Computed Substitutions in a Nanobody Against a Thioredoxin Family Protein

The target is a thioredoxin family protein from Thermodesulfobacteriota, possibly one domain of a longer chain: MKIEVLGSGCKKCEELYENTKTALFELQKDIILEKISDVNYIAKMGVFMTPALVINGNVVSVGKSLSKDEIKTKILEYSKNE
The binder is a nanobody, numbered, like the target, sequentially along the chain shown, and its starting sequence is: QVQLQESGGGSVQPGGSLTLSCAASGYTSSLVNMGWFRQAPGKENEGVAAIDISDGETTYADSVKGRFTISRDNAKDTVYLRMNSLKPEDTAIYYCASHARIRGRPILKVYWGQGTQVTVSS

Predicted structure:
């Protein structure tokens, strides 16, 4: 499983990234996490509101600074249905 | 499925105005946002304006703030981009885009329109 946080340099972007790090630590999952600031990649994903949360190339949230618990829920739902 | 249909593109002189429309059809209750990207000749695709469907929050590229206004007609599943004070640098193909929830899956799918040409020249 690979997780990408799209966007940087904004308050919501930094919050989402830090909350994702915390969520992965608490889930005790060895998951690849990347922070993506490439505006062309972000636009290709159709994201006009950063940050975005992406799991295995699939956008799961746009424009929100999710809490660590919301992120855990997204990851567990993804694993269960994907 | 969702389909997006743009309209309203055309040619205008600098300082002119155009309004683009994007009508959504199909499973439109799944939409979480709608907005516009543009691609100018020789440039990368860039976000222009967007509106969140749940709370109405809007965003704008710095280059269009104060000149462009995005709005949505909830009854028609249609967004509008009112473009005022147009400049040659606004010349581009404008694409409507939207993210939608997929039934039974915890992911969003992106939908793109076919694009509409806006040309600003004397």
């Amino acid at each position: 499983m690979k997780i990408e946080v799209l966007g940087s340099g904004c308050k919501k972007c930094e919050e989402l990234y830090e909350n994702t790090k915390t969520a992965l630590f608490e889930l005790q999952k060895d998951i690849i996490l990347e922070k993506i600031s490439d505006v062309n990649y972000i636009a290709k994903m159709g994201v006009f509101m950063t940050p975005a949360l992406v799991i295995n190339g699939n956008v799961v949230s746009v424009g929100k600074s999710l809490s660590k618990d919301e992120i855990k829920t997204k990851i567990l739902e993804y694993s269960k249905n994907e | 499925q969702v389909q997006l249909q743009e309209s309203g593109g055309g040619s205008v002189q600098p300082g002119g105005s155009l309004t683009l429309s994007c009508a959504a059809s199909g499973y439109t209750s799944s939409l979480v946002n709608m907005g516009w990207f543009r691609q100018a000749p020789g440039k990368e695709n860039e976000g222009v304006a967007a509106i969140d469907i749940s709370d109405g929050e809007t965003t704008y590229a710095d280059s269009v703030k104060g000149r462009f206004t995005i709005s949505r007609d909830n009854a028609k599943d249609t967004v509008y981009l009112r473009m005022n004070s147009l400049k040659p640098e606004d010349t581009a193909i404008y694409y409507c885009a939207s993210h939608a929830r997929i039934r039974g899956r915890p992911i969003l799918k992106v939908y793109w329109g076919q694009g509409t040409q806006v040309t600003v020249s004397s």
The structures are computed models, and every statement about binding is a prediction derived from scoring the modelled interface, not a measurement.

The first candidate carries the substitution Ile107 to Ala, in CDR3, the third of the nanobody's variable loops. It is predicted to diminish binding relative to the starting design, which remains the running best. Ile107 lies against Asn58 and Tyr78 of the target, whereas Ala107 reaches only Asn58. Nearby, the binder's Pro106 loses Asn81, although the backbone of Gly104 gains a hydrogen bond to that residue. The shorter side chain probably covers too little of the target's surface.

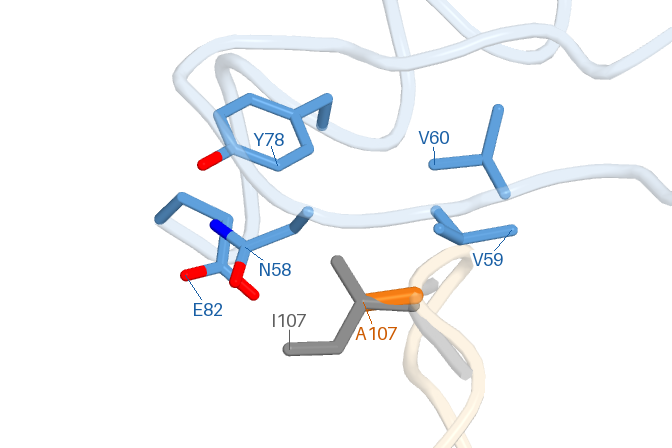
Close-up of Ile107 to Ala, with the old side chain in gray, the new one in orange, and target residues Asn58, Val59, Val60, Tyr78 and Glu82 in blue. The close-ups each come from a single predicted structure, whose polar contacts are dashed; the discussion ignores those that don't recur across predictions.

The next candidate changes Gly35 to Phe in CDR1. This substitution is predicted to be deleterious, and the starting design is retained. Gly35 makes only marginal contact with the target's Phe48, and Phe35 finds no lasting contact of its own. Around it, the binder's Asn33 loses Phe48, and its Phe37 loses Ala43 and Gly46. A plausible reading is that a large ring, placed where there was no side chain, disturbs its neighbors.

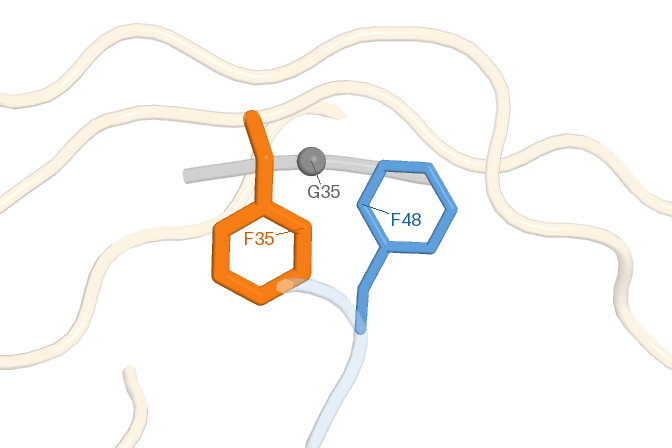
Close-up of Gly35 to Phe, with the target's Phe48.

In the third candidate, Leu108 in CDR3 becomes Trp. The change is predicted to destabilize the complex, so the starting design stays in place. Leu108 pairs with the target's Val59 through a backbone hydrogen bond and rests against Val59, Val60 and Ser61. Trp108 keeps all of this and adds Val62, but the binder's Glu44 gives up Asn40, Ala50 gives up Met49 and His99 gives up Val62. The extra bulk may cost more around it than it gains.

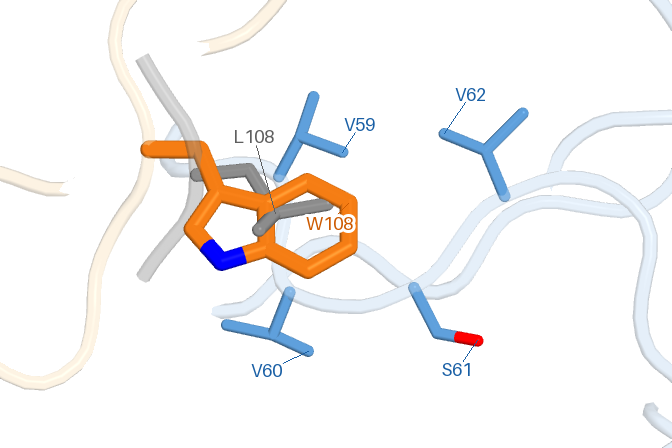
Close-up of Leu108 to Trp, with target residues Val59, Val60, Ser61 and Val62.

The same position is then changed from Leu108 to Thr. This too is predicted to diminish binding, and the running best is still the starting design. The modelled pose shifts: the backbone of Thr108 now bonds to the target's Asn58, and its side chain forms a hydrogen bond to the backbone of Val59. Contact with Val60 and Ser61 disappears, as do the contacts of the binder's Phe37 with Ala43 and Gly46. The smaller, more polar side chain is probably a poorer match for this valine-rich strand.

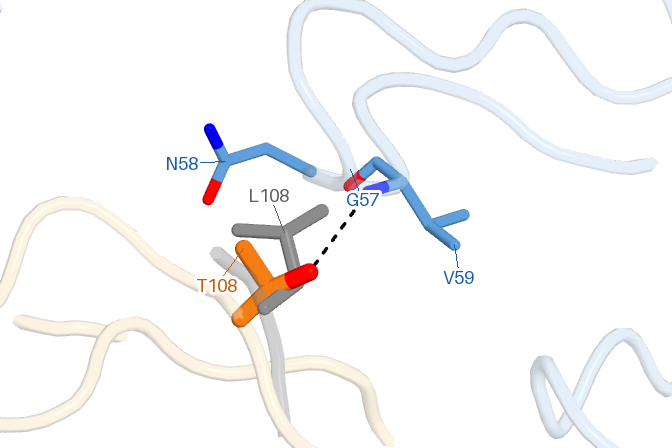
Close-up of Leu108 to Thr, with the old binder laid onto the new pose and target residues Gly57, Asn58 and Val59.

Attention moves to CDR2, where Asp52 becomes Val. The substitution is predicted to be strongly deleterious, and the starting design is kept. Asp52 hardly meets the target's Met49, while Val52 rests firmly against it; in exchange, the binder's Ala50 loses that same methionine. These modest changes do not explain so large a predicted loss.

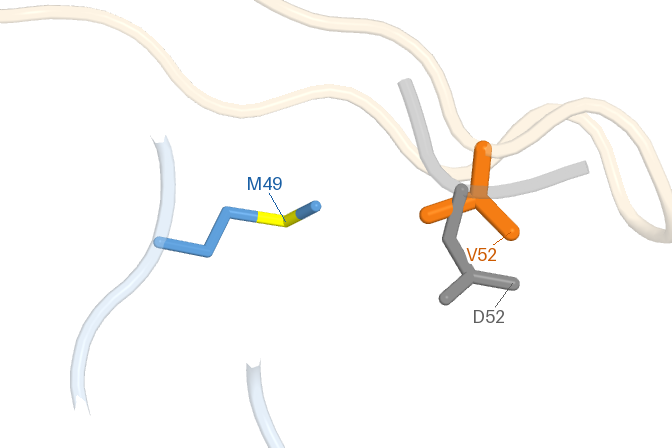
Close-up of Asp52 to Val, with the target's Met49.

The following candidate combines two CDR3 substitutions, His99 to Phe and Ile102 to Val. Together they are predicted to boost binding, and the pair is carried forward as the new running best. His99 touches Gly46 and Val62 of the target; Phe99 touches Gly46, Val47, Val59 and Val62. Residue 102 has no steady contact before or after. A nonpolar aromatic ring plausibly suits these valines better than histidine does, but the two changes are not tested apart, so the gain belongs to the pair.

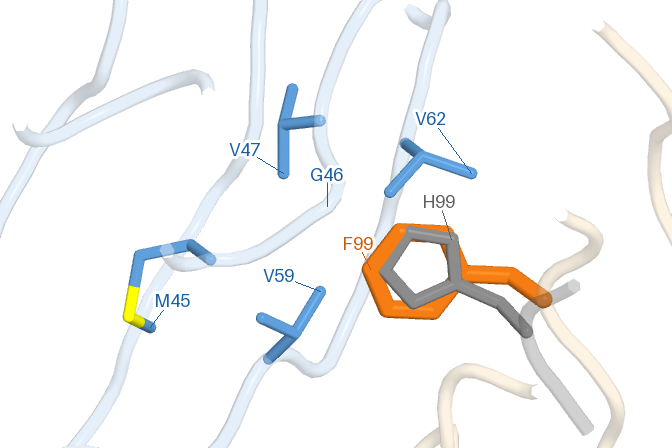
Close-up of His99 to Phe, with target residues Met45, Gly46, Val47, Val59 and Val62.

On this new background, Leu108 is changed to Val. The complex is predicted to be severely destabilized, and the Phe99 and Val102 design remains the running best. Leu108 here keeps its backbone pairing with Val59 and touches Val59, Val60, Ser61 and Val62. For Val108 the model gives no reliable placement, so its contacts cannot be compared. Valine is also nonpolar but shorter, which suggests that the length of leucine matters.

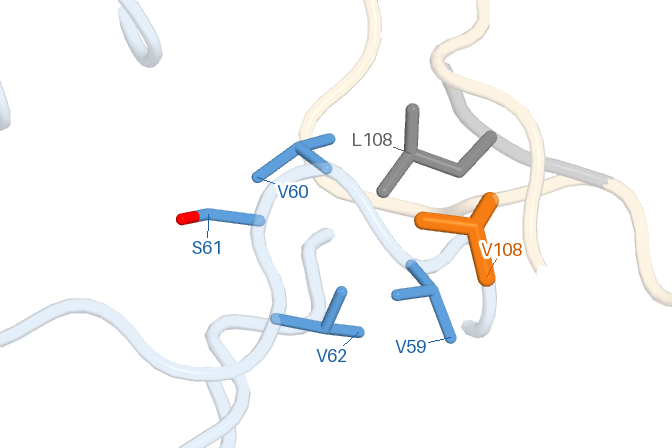
Close-up of Leu108 to Val, with the variant laid onto the earlier design's pose and target residues Val59, Val60, Ser61 and Val62.

Phe99 to Asp is the next substitution. It is predicted to diminish binding greatly, leaving the running best unchanged. The pose shifts, and Asp99 touches only Phe48 and Val62 of the target. The binder's Phe37 loses Ala43, Gly46 and Val47, while its Asn33 gains a side-chain hydrogen bond to the backbone of Val62. A charged side chain is likely a poor replacement for an aromatic one among the target's valines.

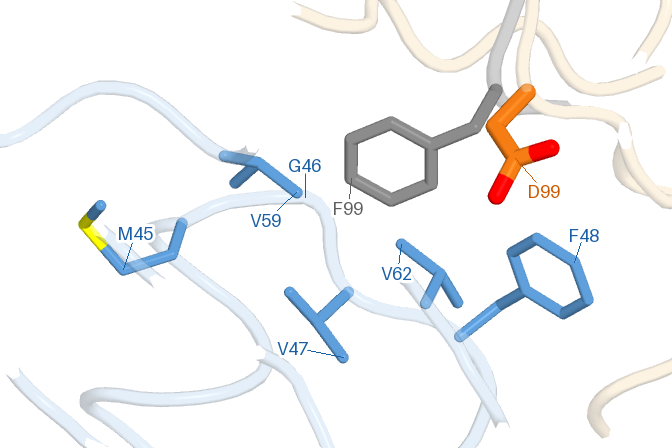
Close-up of Phe99 to Asp, with target residues Met45, Gly46, Val47, Phe48, Val59 and Val62.

Another candidate pairs Glu57 to Arg, in CDR2, with Phe99 to Ala. The double change is predicted to be highly deleterious, and the running best stands. In that design Glu57 forms a salt bridge with the target's Lys12, and Phe99 covers Gly46, Val47, Val59 and Val62. The model cannot place the variant with confidence. Arginine would bring a positive charge toward a lysine, a likely problem, but the share of each substitution in the loss is unknown.

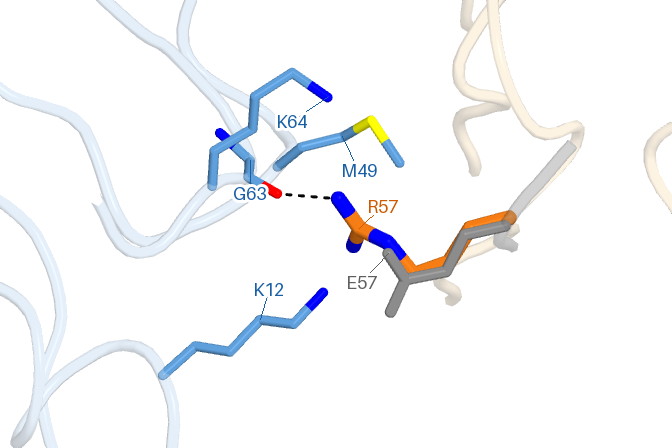
Close-up of Glu57 to Arg, with target residues Lys12, Met49, Gly63 and Lys64.

Asp52 is revisited, this time as Asp52 to Arg. The substitution is predicted to destabilize the complex, and the running best is retained. There, Asp52 lies against the target's Met49 and forms a salt bridge with Lys64. Arg52 loses both and instead forms a side-chain hydrogen bond to the backbone of Gly63. Exchanging a negative charge for a positive one beside a lysine is the probable cost.

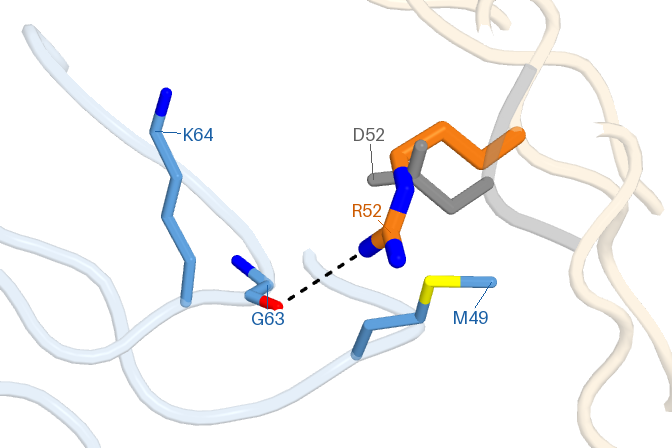
Close-up of Asp52 to Arg, with target residues Met49, Gly63 and Lys64.

Phe99 to Lys follows. Binding is predicted to diminish sharply, so the running best does not change. The contacts of Phe99 with Gly46, Val47, Val59 and Val62 have no dependable counterpart, because the model does not settle on a pose for the lysine variant. As with aspartate, a charged side chain probably sits badly in this largely nonpolar patch.

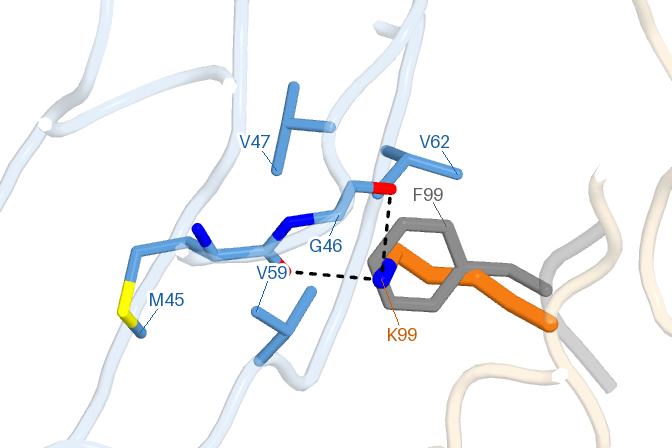
Close-up of Phe99 to Lys, with target residues Met45, Gly46, Val47, Val59 and Val62.

In CDR2, Ala50 is replaced by Tyr. This is predicted to be severely deleterious, and the running best holds. Ala50 is a small residue set against Phe48 and Met49 of the target. No trustworthy pose emerges for Tyr50, and its much larger side chain may simply not fit there.

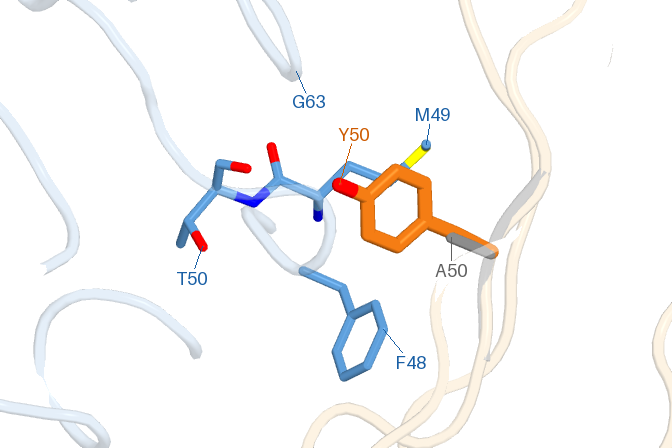
Close-up of Ala50 to Tyr, with the variant laid onto the earlier design's pose and target residues Phe48, Met49, Thr50 and Gly63.

A smaller change at the same position, Ala50 to Ser, comes next. It is predicted to diminish binding, though less drastically than tyrosine, and is not carried forward. Ser50 keeps Phe48 but loses Met49. The binder's Asp52 also leaves Met49, Thr59 exchanges Phe48 for Met49, and Ala61 loses Phe48. Serine is nearly as small as alanine, so its added polarity may be what suits these nonpolar neighbors less.

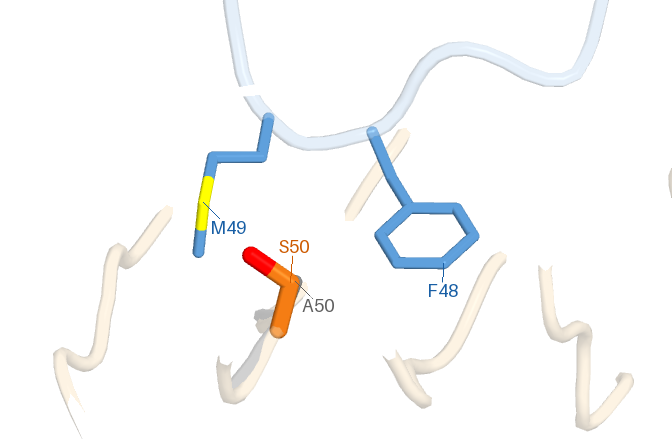
Close-up of Ala50 to Ser, with target residues Phe48 and Met49.

A further candidate joins Asp55 to Ser, in CDR2, with Val110 to Ile, in CDR3. The pair is predicted to destabilize the complex, and the running best is unchanged. Residue 55 has no steady contact in either form. Val110 only grazes Met45 and Gly46 of the target, while Ile110 rests against Gly46, and the binder's Pro106 gains Tyr78. The contacts, if anything, improve, so they do not explain the result, nor can it be assigned to either change.

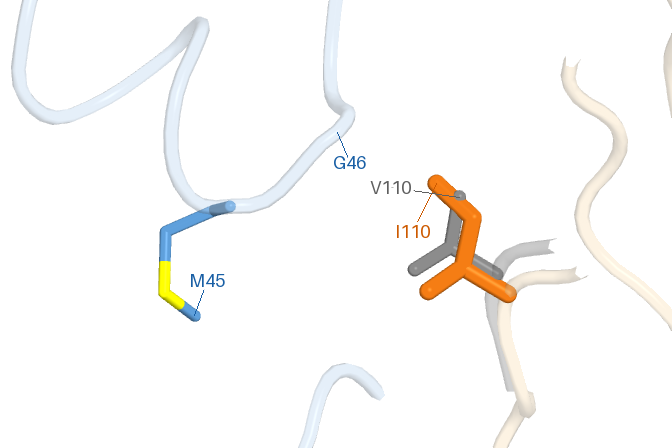
Close-up of Val110 to Ile, with target residues Met45 and Gly46.

Lys109 to Glu, in CDR3, is the next substitution. It is predicted to be beneficial, and it joins Phe99 and Val102 in the new running best. Neither Lys109 nor Glu109 has a steady contact with the target, and the only listed change is that the binder's Ala61 loses Phe48. The side chain's charge is reversed, but the contacts offer no reason for the gain.

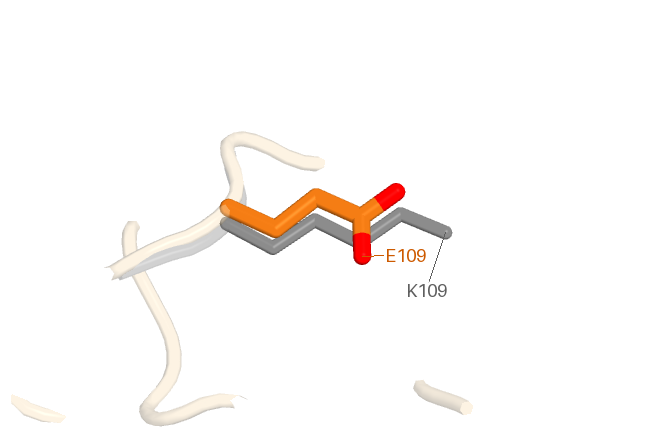
Close-up of Lys109 to Glu, with no target residue close enough to be drawn.

Two CDR3 substitutions, Pro106 to Glu and Leu108 to Pro, are then made together. They are predicted to diminish binding drastically, and the running best remains the design with Glu109. In it, Pro106 touches Glu77, Asn81 and Glu82 of the target, while Leu108 holds its backbone bond to Val59 and its contacts from Val59 to Val62. The variant has no credible pose. Proline lacks the backbone hydrogen that other residues have, which may disfavor the pairing at 108, but the two effects cannot be separated.

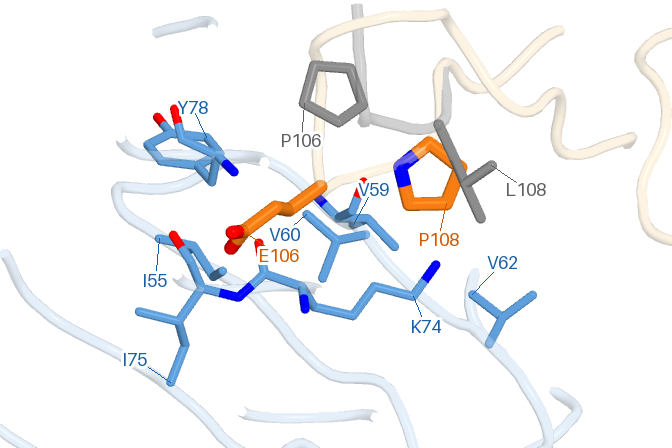
Close-up of Leu108 to Pro and Pro106 to Glu, with the variant laid onto the earlier design's pose and target residues Ile55, Val59, Val60, Val62, Lys74, Ile75 and Tyr78.

Thr59 to Phe, in CDR2, is tested together with Phe99 to Tyr. The combination is predicted to be neutral, and the running best is kept. Phe59 retains the target's Phe48 and adds Met49. Tyr99 retains every contact of Phe99, adds Met45 and forms a side-chain hydrogen bond to that residue's backbone. Against this, the binder's Ala50 and Asp52 both lose Met49. Tyrosine preserves the aromatic ring, which may be why it is tolerated, though opposing effects of the two changes could also cancel.

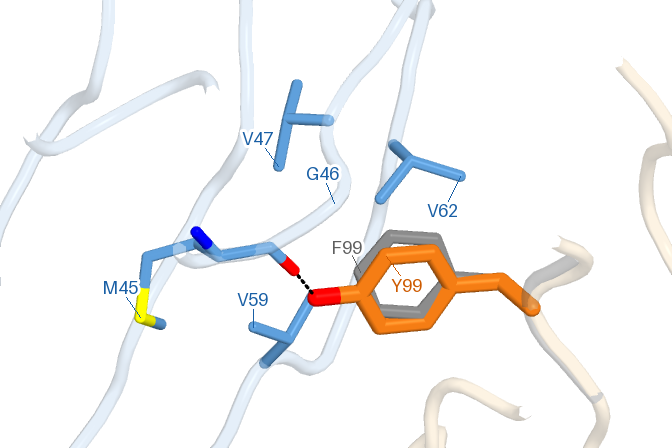
Close-up of Phe99 to Tyr, with target residues Met45, Gly46, Val47, Val59 and Val62.

Pro106 to Arg and Val110 to Lys form another double candidate. It is predicted to be profoundly destabilizing, and the running best stays as it was. Pro106 touches Glu77, Asn81 and Glu82, and Val110 only skims Met45 and Gly46. Arginine could in principle suit the two glutamates, yet the model finds no convincing pose. The contacts do not show why, or which substitution is responsible.

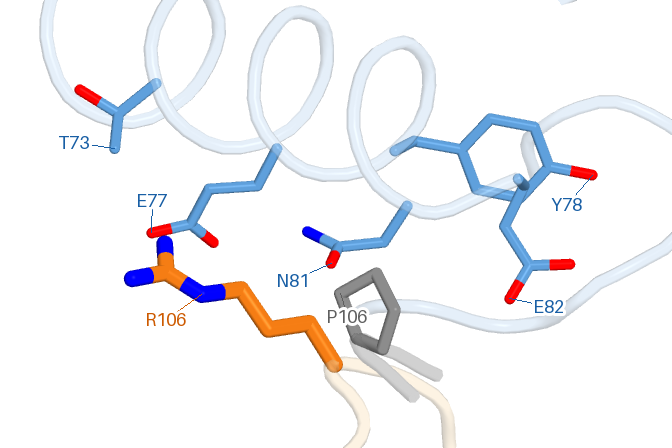
Close-up of Pro106 to Arg, with the variant laid onto the earlier design's pose and target residues Thr73, Glu77, Tyr78, Asn81 and Glu82.

The overall best design therefore carries His99 to Phe, Ile102 to Val and Lys109 to Glu, and is predicted to bind far better than the starting nanobody: QVQLQESGGGSVQPGGSLTLSCAASGYTSSLVNMGWFRQAPGKENEGVAAIDISDGETTYADSVKGRFTISRDNAKDTVYLRMNSLKPEDTAIYYCASFARVRGRPILEVYWGQGTQVTVSS

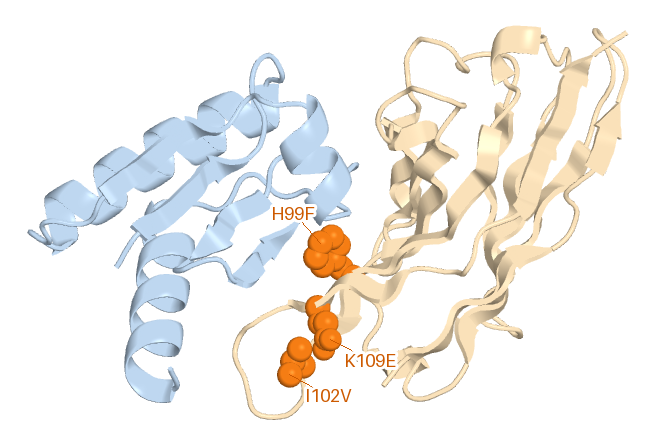
The whole final complex, with the target in pale blue, the binder in pale orange, and the side chains that differ from the start shown as orange spheres.

Taken together, the predictions favor a binder whose CDR3 lays nonpolar side chains along the target's valine-rich strand. Position 108 calls for leucine: tryptophan, threonine and valine are each predicted to be worse, and proline fails in a pair. Position 99 favors an aromatic side chain. Aspartate and lysine are strongly disfavored there, alanine fails alongside another change, and tyrosine appears tolerable in a neutral pair. At 107, isoleucine is preferred to alanine beside Asn58 and Tyr78.

In CDR2, position 50 should stay small and nonpolar against Phe48 and Met49, since both serine and tyrosine are predicted to weaken binding. Aspartate is favored at 52, where it can meet Lys64; valine and arginine are both worse. Glu57 facing Lys12 and Arg105 facing Glu82 are charge pairs worth keeping, although the first is tested only within a double change and the second not at all. In CDR1, glycine at 35 is better left without a side chain.

Other advice is less certain. Proline at 106 seems worth keeping, but both of its replacements come with a second substitution. Glutamate at 109 is favored for reasons the contacts do not reveal. Above all, the predictions advise against placing charge at position 99, bulk at positions 35 and 50, or a positive charge at position 52.